# Reading the interface between a minibinder and a DUF2635 protein

The surface this binder covers has two neighbouring parts: a loop that displays arginine, proline and valine, and a helical stretch where isoleucine and phenylalanine lie beside two more arginines. Together they make a nonpolar patch with charged edges. The target is a DUF2635 domain-containing protein from Enterobacterales, and the binder is a helical minibinder of 93 residues.

Target sequence: MFVKPKDGLSVRDPVKGSPLPAEGAEVPNTIFWRRRLSDGDVSITEKPVTPLVATVKSTTEKNEGGTE

Starting binder: SLMDRRYEREMLNIMRKAIREQREEFRMTLENARRYAGSDPGFVKHLPDNIASMTLEYAIKHGASSALLRFIDRRFKSMSPERVFRMVERMLN

Here is the predicted structure of the unmutated complex.
């Protein structure tokens, strides 16, 4: 899953020891990372793309399949 | 309670097995906690949760009961980072 830290927060990978980049990174779906989501220290996001492809902020694909 | 003492023993056995199978991962987790203790104290405060998560992943994979899983989680929340560090360090040696 791809997650990014809350603005201004440093969240460090326990095994690697490196901080999560501000734009986010791919992390394993472990209990540790799910708890960081639950705590609000990180959030699920999409991988950054180049500005030209953009940054379309989810406005186009909400609700495409409904809630089923 | 007598049930809590039994769960504590089971938790410790699970931790030993998890550490044996994932020795390097546990070692690196402790090393990073030591390395960043001064510069990133928020990271060190998460050590019990880190170790609990690794222990729970192993316990789930090996069919631990829901009651035992809840006990493991509560137990690690009650321990200081320093106590957790020493516990794992002893099992690594």

All structures and binding outcomes here are computed predictions, not measurements. Each variant is built from, and compared with, the best design so far, called the current lead. Residues belong to the binder unless marked as the target's.

## The target's loop and its surroundings

Q: Which binds more tightly, the starting design or a variant with phenylalanine in place of Asn50?

A: The variant, by prediction, and it becomes the current lead. Asn50, in helix 3, rests against the target's Pro14 and Phe32. Phenylalanine keeps both and also reaches the target's Val15. All three are nonpolar, so an aromatic ring probably suits them better than a polar amide does.

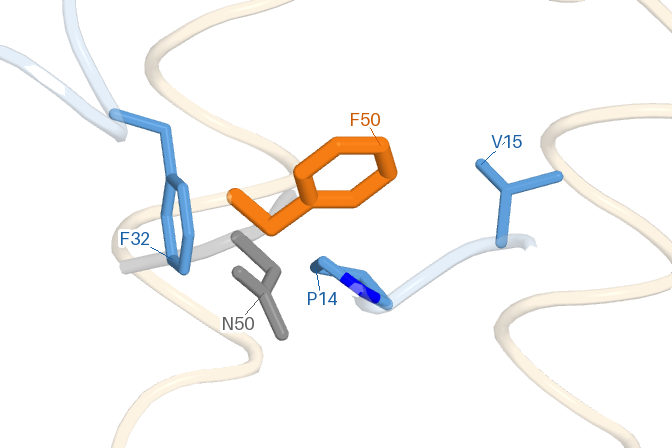
Phenylalanine (new, orange) in place of Asn50 (old, gray), with the target's Pro14, Val15 and Phe32 in blue. The close-ups each come from a single predicted structure, whose polar contacts are dashed; only those that persist from model to model count as bonds in the text.

Q: Should we expect glutamate in place of Asp40 to change binding or leave it intact?

A: Predicted binding stays intact, and the current lead stands. Either acid at this loop position forms a salt bridge with the target's Arg12. The longer glutamate also lies against that arginine, and Tyr36 gains a hydrogen bond to it, but packing on the target's Gly17 and Thr30 is lost. These shifts may cancel.

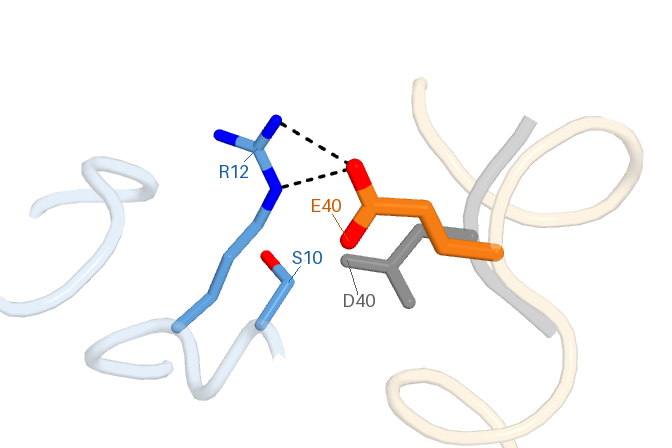
Glutamate in place of Asp40, beside the target's Ser10 and Arg12.

Q: Is the interaction reinforced by tyrosine in place of Asn32 together with tryptophan in place of Phe50?

A: No, it is predicted to be severely undermined. Asn32, in helix 2, hydrogen-bonds to the backbone of the target's Pro14 and Val15, both of which Phe50 also touches. The variant cannot be placed reliably, so its contacts are unknown. Two larger side chains may crowd this loop, but neither can be blamed alone.

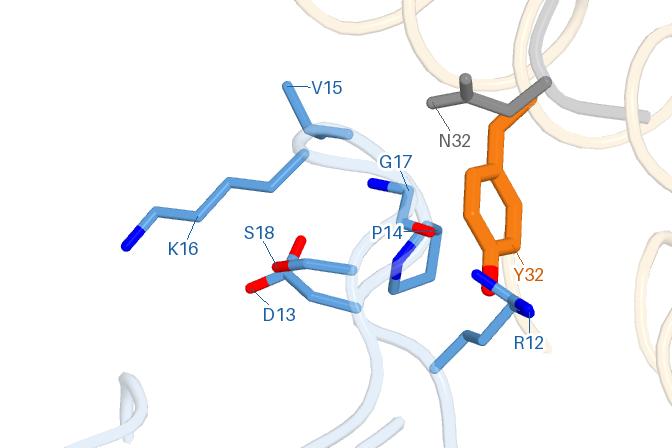
Tyrosine in place of Asn32, overlaid on the current lead's pose along the target's Arg12 to Ser18.

Q: Does isoleucine in place of Val44 gain or lose affinity?

A: It gains predicted affinity and is carried forward. Neither side chain at this helix 3 position keeps in touch with the target, and Glu57 loses its packing on the target's Thr30, so the contacts do not explain the gain.

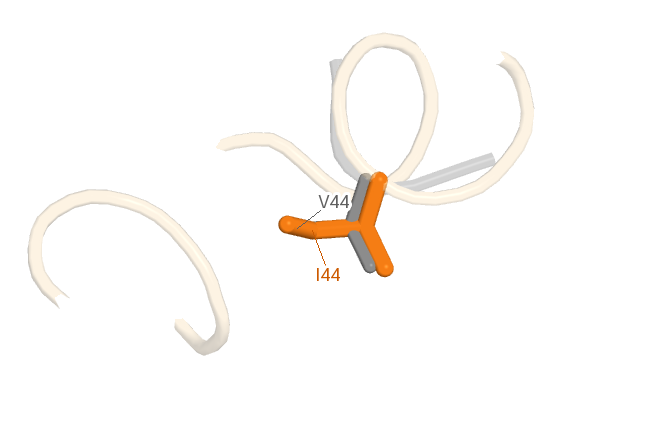
Isoleucine in place of Val44, with no target residue close enough to draw.

Q: Set the current lead beside a variant with glutamate in place of Asp40 and arginine in place of Gly42. Which binds more tightly?

A: The variant is predicted to, and both replacements are kept. Gly42 has no lasting target contact, whereas arginine reaches from helix 3 to lie against the target's Leu9 and form a salt bridge with its Asp41. Glu40 preserves the bridge to the target's Arg12, to which Tyr36 adds a hydrogen bond. Leu47 and Glu57 gain packing on the target's Pro14 and Thr30 respectively, while packing on its Gly17 disappears. Glutamate alone made little difference earlier, which points toward arginine, although the two may cooperate.

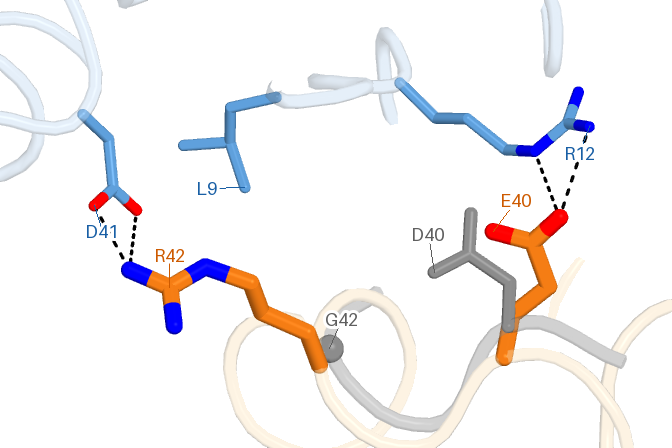
Glutamate in place of Asp40 and arginine in place of Gly42, with the target's Leu9, Arg12 and Asp41.

Q: Do glycine in place of Arg42 and asparagine in place of Phe50 change binding?

A: Yes, the prediction is far worse. Both positions return to their starting residues, and no dependable bound arrangement emerges. Removing the charge that pairs with the target's Asp41 and the ring that covers its nonpolar patch plausibly explains this, though their shares cannot be separated.

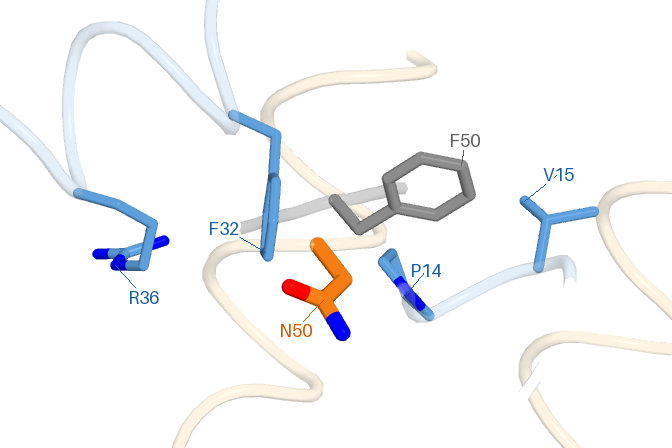
Asparagine in place of Phe50, near the target's Pro14, Val15, Phe32 and Arg36.

## Binder helices 2 to 4 and the target's nonpolar patch

Q: Is serine in place of Ala67 likely to reinforce the interaction?

A: No, the modelled interaction is left as it is, and alanine stays. Neither small residue at this helix 4 position engages the target, so the added hydroxyl has no evident partner there.

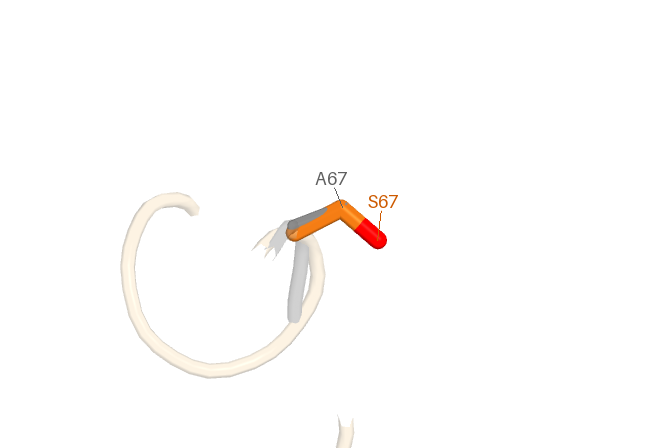
Serine in place of Ala67, with no target residue within drawing range.

Q: With glutamate in place of Phe43 and asparagine in place of His46, does affinity rise or fall?

A: Predicted affinity falls sharply. In helix 3, Phe43 lies against the target's Arg12 and Pro14, and His46 against its Arg36. Flat rings can cover proline and arginine side chains in a way these polar replacements probably cannot. The variant's position is too uncertain to read contacts from, and either replacement could be responsible.

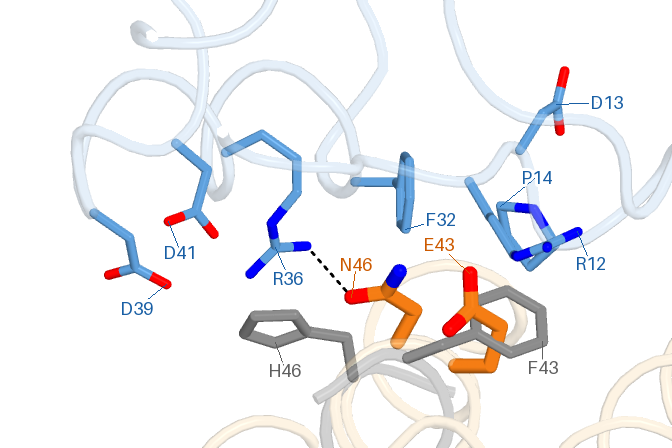
Glutamate in place of Phe43 and asparagine in place of His46, among target residues including Arg12, Pro14 and Arg36.

Q: Which holds the target more tightly, the current lead or a variant with valine in place of Thr29?

A: Neither; they are computed to be about equal, and threonine remains. Thr29, in helix 2, only grazes the target's Pro14 and Val15, while valine settles against both. A new nonpolar contact need not improve a design.

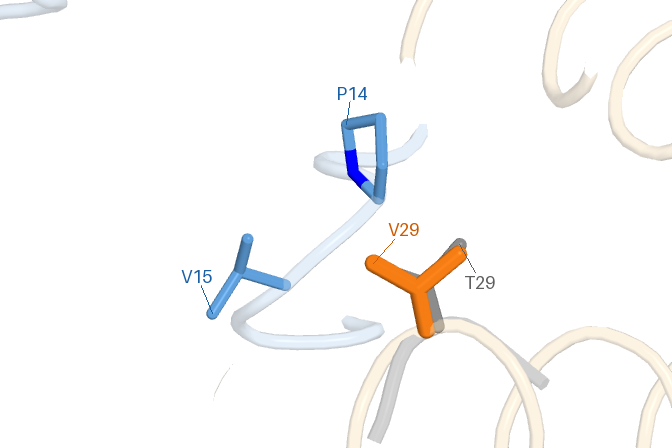
Valine in place of Thr29, beside the target's Pro14 and Val15.

Q: Should we expect a change from asparagine in place of Glu40 with methionine in place of Phe50?

A: Yes, a large predicted change for the worse. Asparagine trades the salt bridge with the target's Arg12 for a hydrogen bond to its Ser10. Methionine touches the target's Pro14 and Phe32 but misses its Val15, and Leu47 comes off that proline. The lost charge pair and the reduced nonpolar coverage may both contribute.

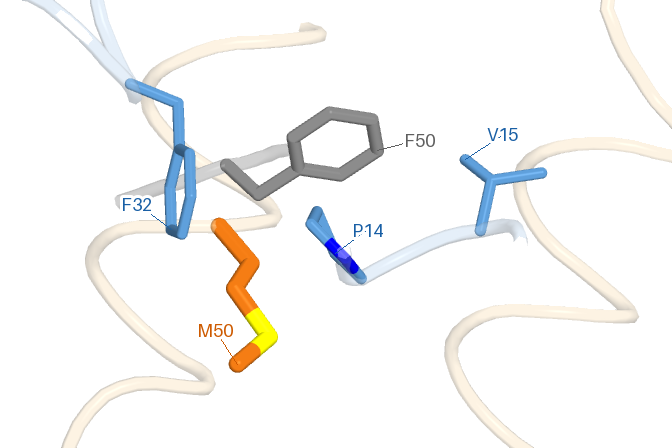
Methionine in place of Phe50, with the target's Pro14, Val15 and Phe32.

Q: Does lysine in place of the binder's Arg35 strengthen the interaction?

A: No, it is expected to stay much the same, so arginine is retained. The replacement preserves a positive charge in helix 2, and neither residue makes a persistent target contact.

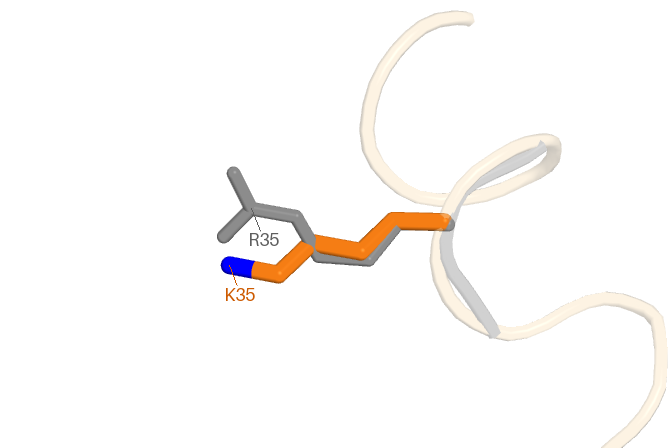
Lysine in place of the binder's Arg35, with no target residue near enough to show.

Q: Is affinity gained or lost with tryptophan in place of Asp73?

A: It is predicted to drop. Asp73, in helix 4, forms a salt bridge with the target's Arg35. Tryptophan instead leans on that arginine and the target's Ile31. Elsewhere, Asn32 regains the target's Gly17 while Leu47 loses its Pro14. Added bulk apparently does not repay the loss of a matching charge.

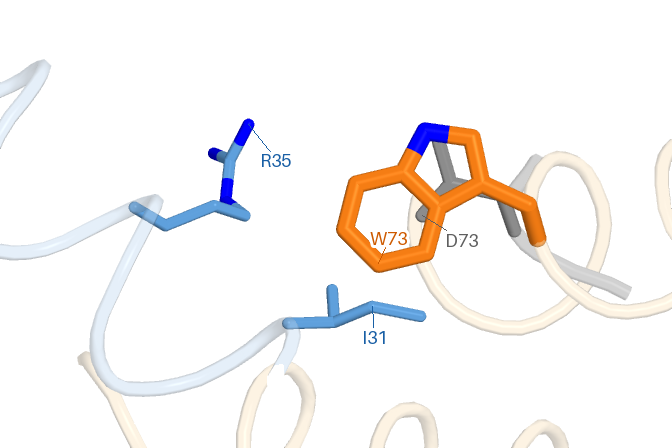
Tryptophan in place of Asp73, next to the target's Ile31 and Arg35.

## The loop-facing side and the binder's surrounding helices

Q: Do isoleucine in place of Arg6 and serine in place of Ala67 alter binding or leave it intact?

A: They leave predicted binding intact, and neither is adopted. These positions, in helices 1 and 4, hold no regular contact with the target before or after.

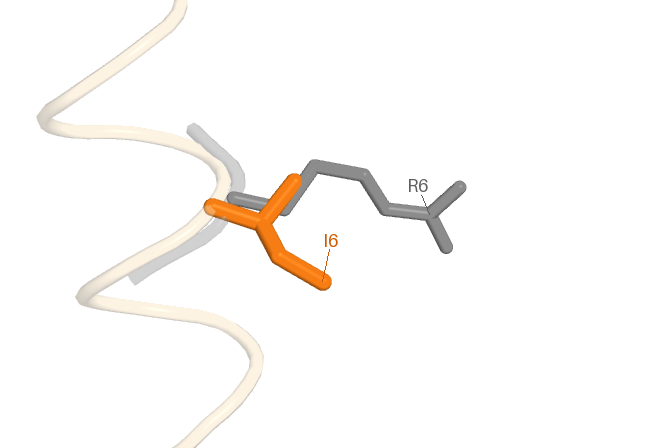
Isoleucine in place of Arg6 in the double variant, with no target residue in range.

Q: Does isoleucine in place of Arg6, on its own, reinforce the interaction?

A: No, the prediction again matches the current lead, which stands. Neither residue engages the target. With both replacements now tried singly, the pair's result does not appear to hide opposing effects.

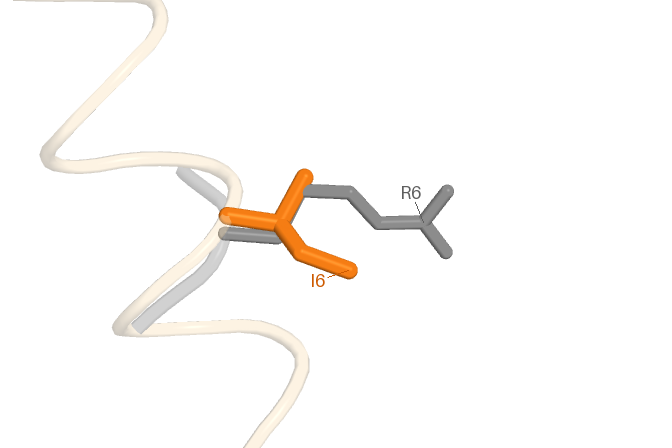
Isoleucine in place of Arg6 alone, with no target residue in range.

Q: Which is the tighter binder, the current lead or a variant with aspartate in place of Glu40 and isoleucine in place of Phe50?

A: The current lead, by prediction. Aspartate keeps the salt bridge to the target's Arg12, though Tyr36 exchanges its hydrogen bond there for packing on the target's Gly17. Isoleucine, like methionine, meets the target's Pro14 and Phe32 without reaching its Val15, and Leu47 loses the proline. Since the two acids looked equivalent in an earlier lead, the missing ring is the likelier cause, but this variant does not isolate it.

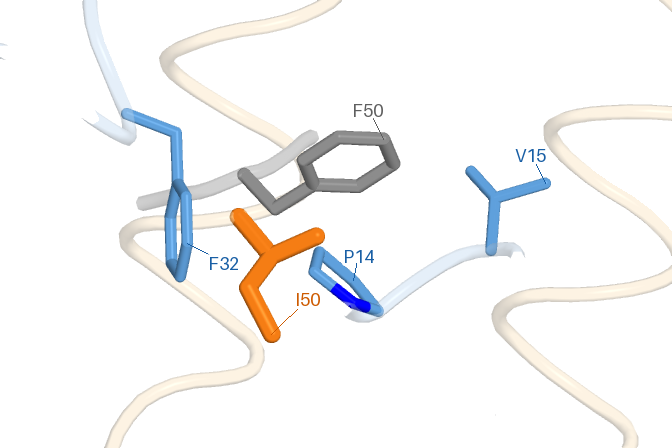
Isoleucine in place of Phe50, with the target's Pro14, Val15 and Phe32.

Q: Does leucine in place of Met91 raise or lower affinity?

A: Probably neither; computed affinity holds, and methionine stays. One nonpolar residue replaces another in helix 5, with no sustained target contact from either.

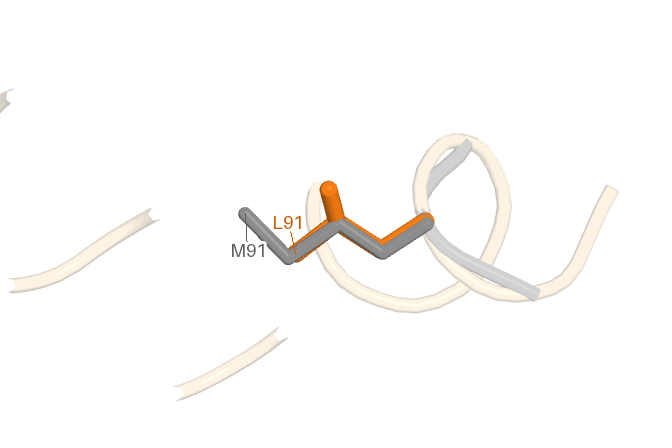
Leucine in place of Met91, with no target residue close enough to appear.

Q: Should serine in place of Lys17, combined with leucine in place of Met91, change binding?

A: Binding is predicted to remain about the same, so the current lead is kept. Position 17, in helix 1, lacks a stable target partner with either residue, as does position 91. Glu57 slips off the target's Thr30 at no apparent cost.

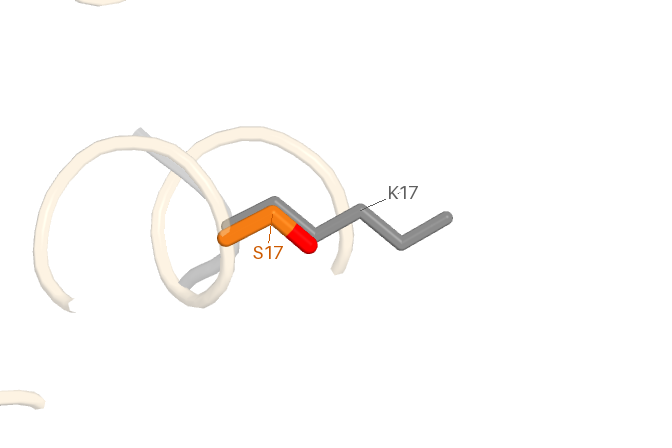
Serine in place of Lys17, with no target residue near enough to draw.

## The target's helical stretch

Q: Is the interaction reinforced by phenylalanine in place of Asp49 and glutamine in place of Leu56?

A: No, it is modelled as much weaker. On helix 3, Asp49 forms salt bridges with the target's Arg35 and Arg36, and Leu56 rests on its Ile31. The variant removes an acid from beside two positive charges and puts a polar group beside a hydrocarbon. Either mismatch could matter, but there is no trustworthy pose to inspect.

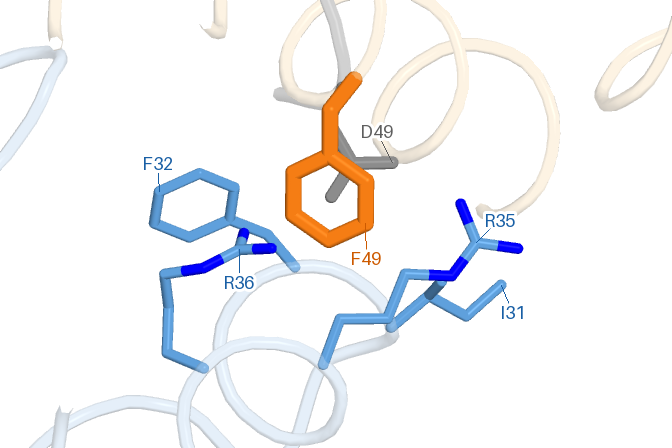
Phenylalanine in place of Asp49, overlaid on the current lead's pose by the target's Ile31, Phe32, Arg35 and Arg36.

Q: Does a variant with glutamine in place of His46 and valine in place of Glu57 gain or lose affinity?

A: It loses a great deal of predicted affinity. Glutamine keeps histidine's contact with the target's Arg36 and adds a hydrogen bond to its Asp41. Further along helix 3, Glu57 lies against the target's Thr30 and Ile31 and hydrogen-bonds to the latter's backbone; valine cannot make that bond and only brushes the isoleucine. Asp49 also comes against the target's Arg36 and close to its like-charged Asp39. The lost bond and this repulsion are plausible causes, though neither replacement is tested alone.

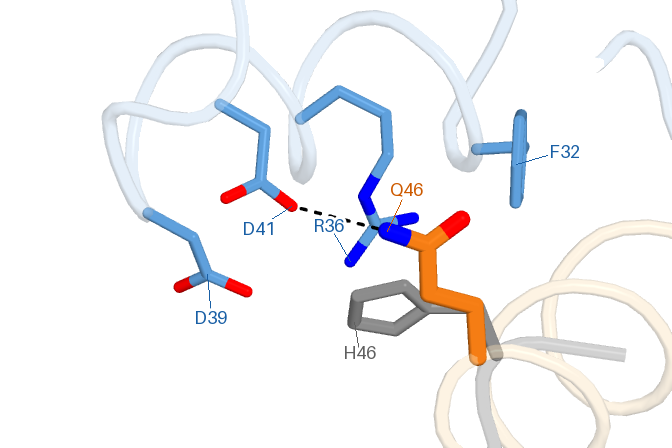
Glutamine in place of His46, with the target's Phe32, Arg36, Asp39 and Asp41.

## The whole interface

The best design carries Glu40, Arg42, Ile44 and Phe50. It is predicted to bind far better than the starting design, through a confidently modelled interface.

Final binder: SLMDRRYEREMLNIMRKAIREQREEFRMTLENARRYAGSEPRFIKHLPDFIASMTLEYAIKHGASSALLRFIDRRFKSMSPERVFRMVERMLN

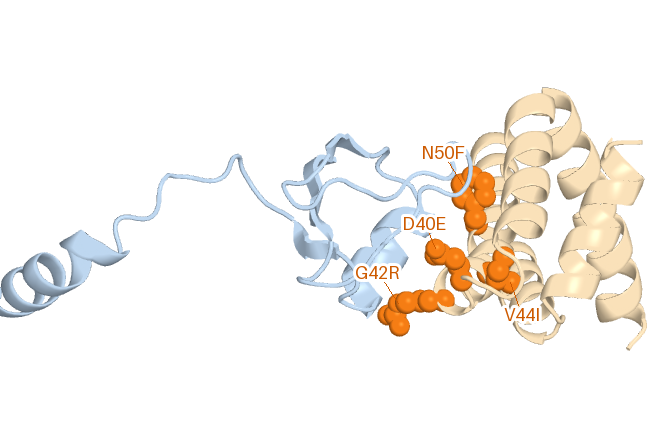
The final complex, with the target pale blue, the binder pale orange and side chains that differ from the start as orange spheres.

What does this target want from a binder? At the centre, the predictions favor phenylalanine at position 50, spanning the target's Pro14, Val15 and Phe32. At the edges they favor complementary charges: an acid at 40 for the target's Arg12, arginine at 42 for its Asp41, and aspartates at 49 and 73 for its helical arginines. They also favor isoleucine at 44, for reasons the contacts do not reveal.

Paired replacements give less direct support for keeping Asp49, the packing of Phe43, His46 and Leu56, and the hydrogen bonds from Asn32 and Glu57 to the target's backbone. Apart from position 44, replacements with no target contact before or after make little difference. The predictions argue against trading salt bridges for bulk, enlarging positions 32 and 50 together, or putting polar side chains where nonpolar ones cover the target's patch.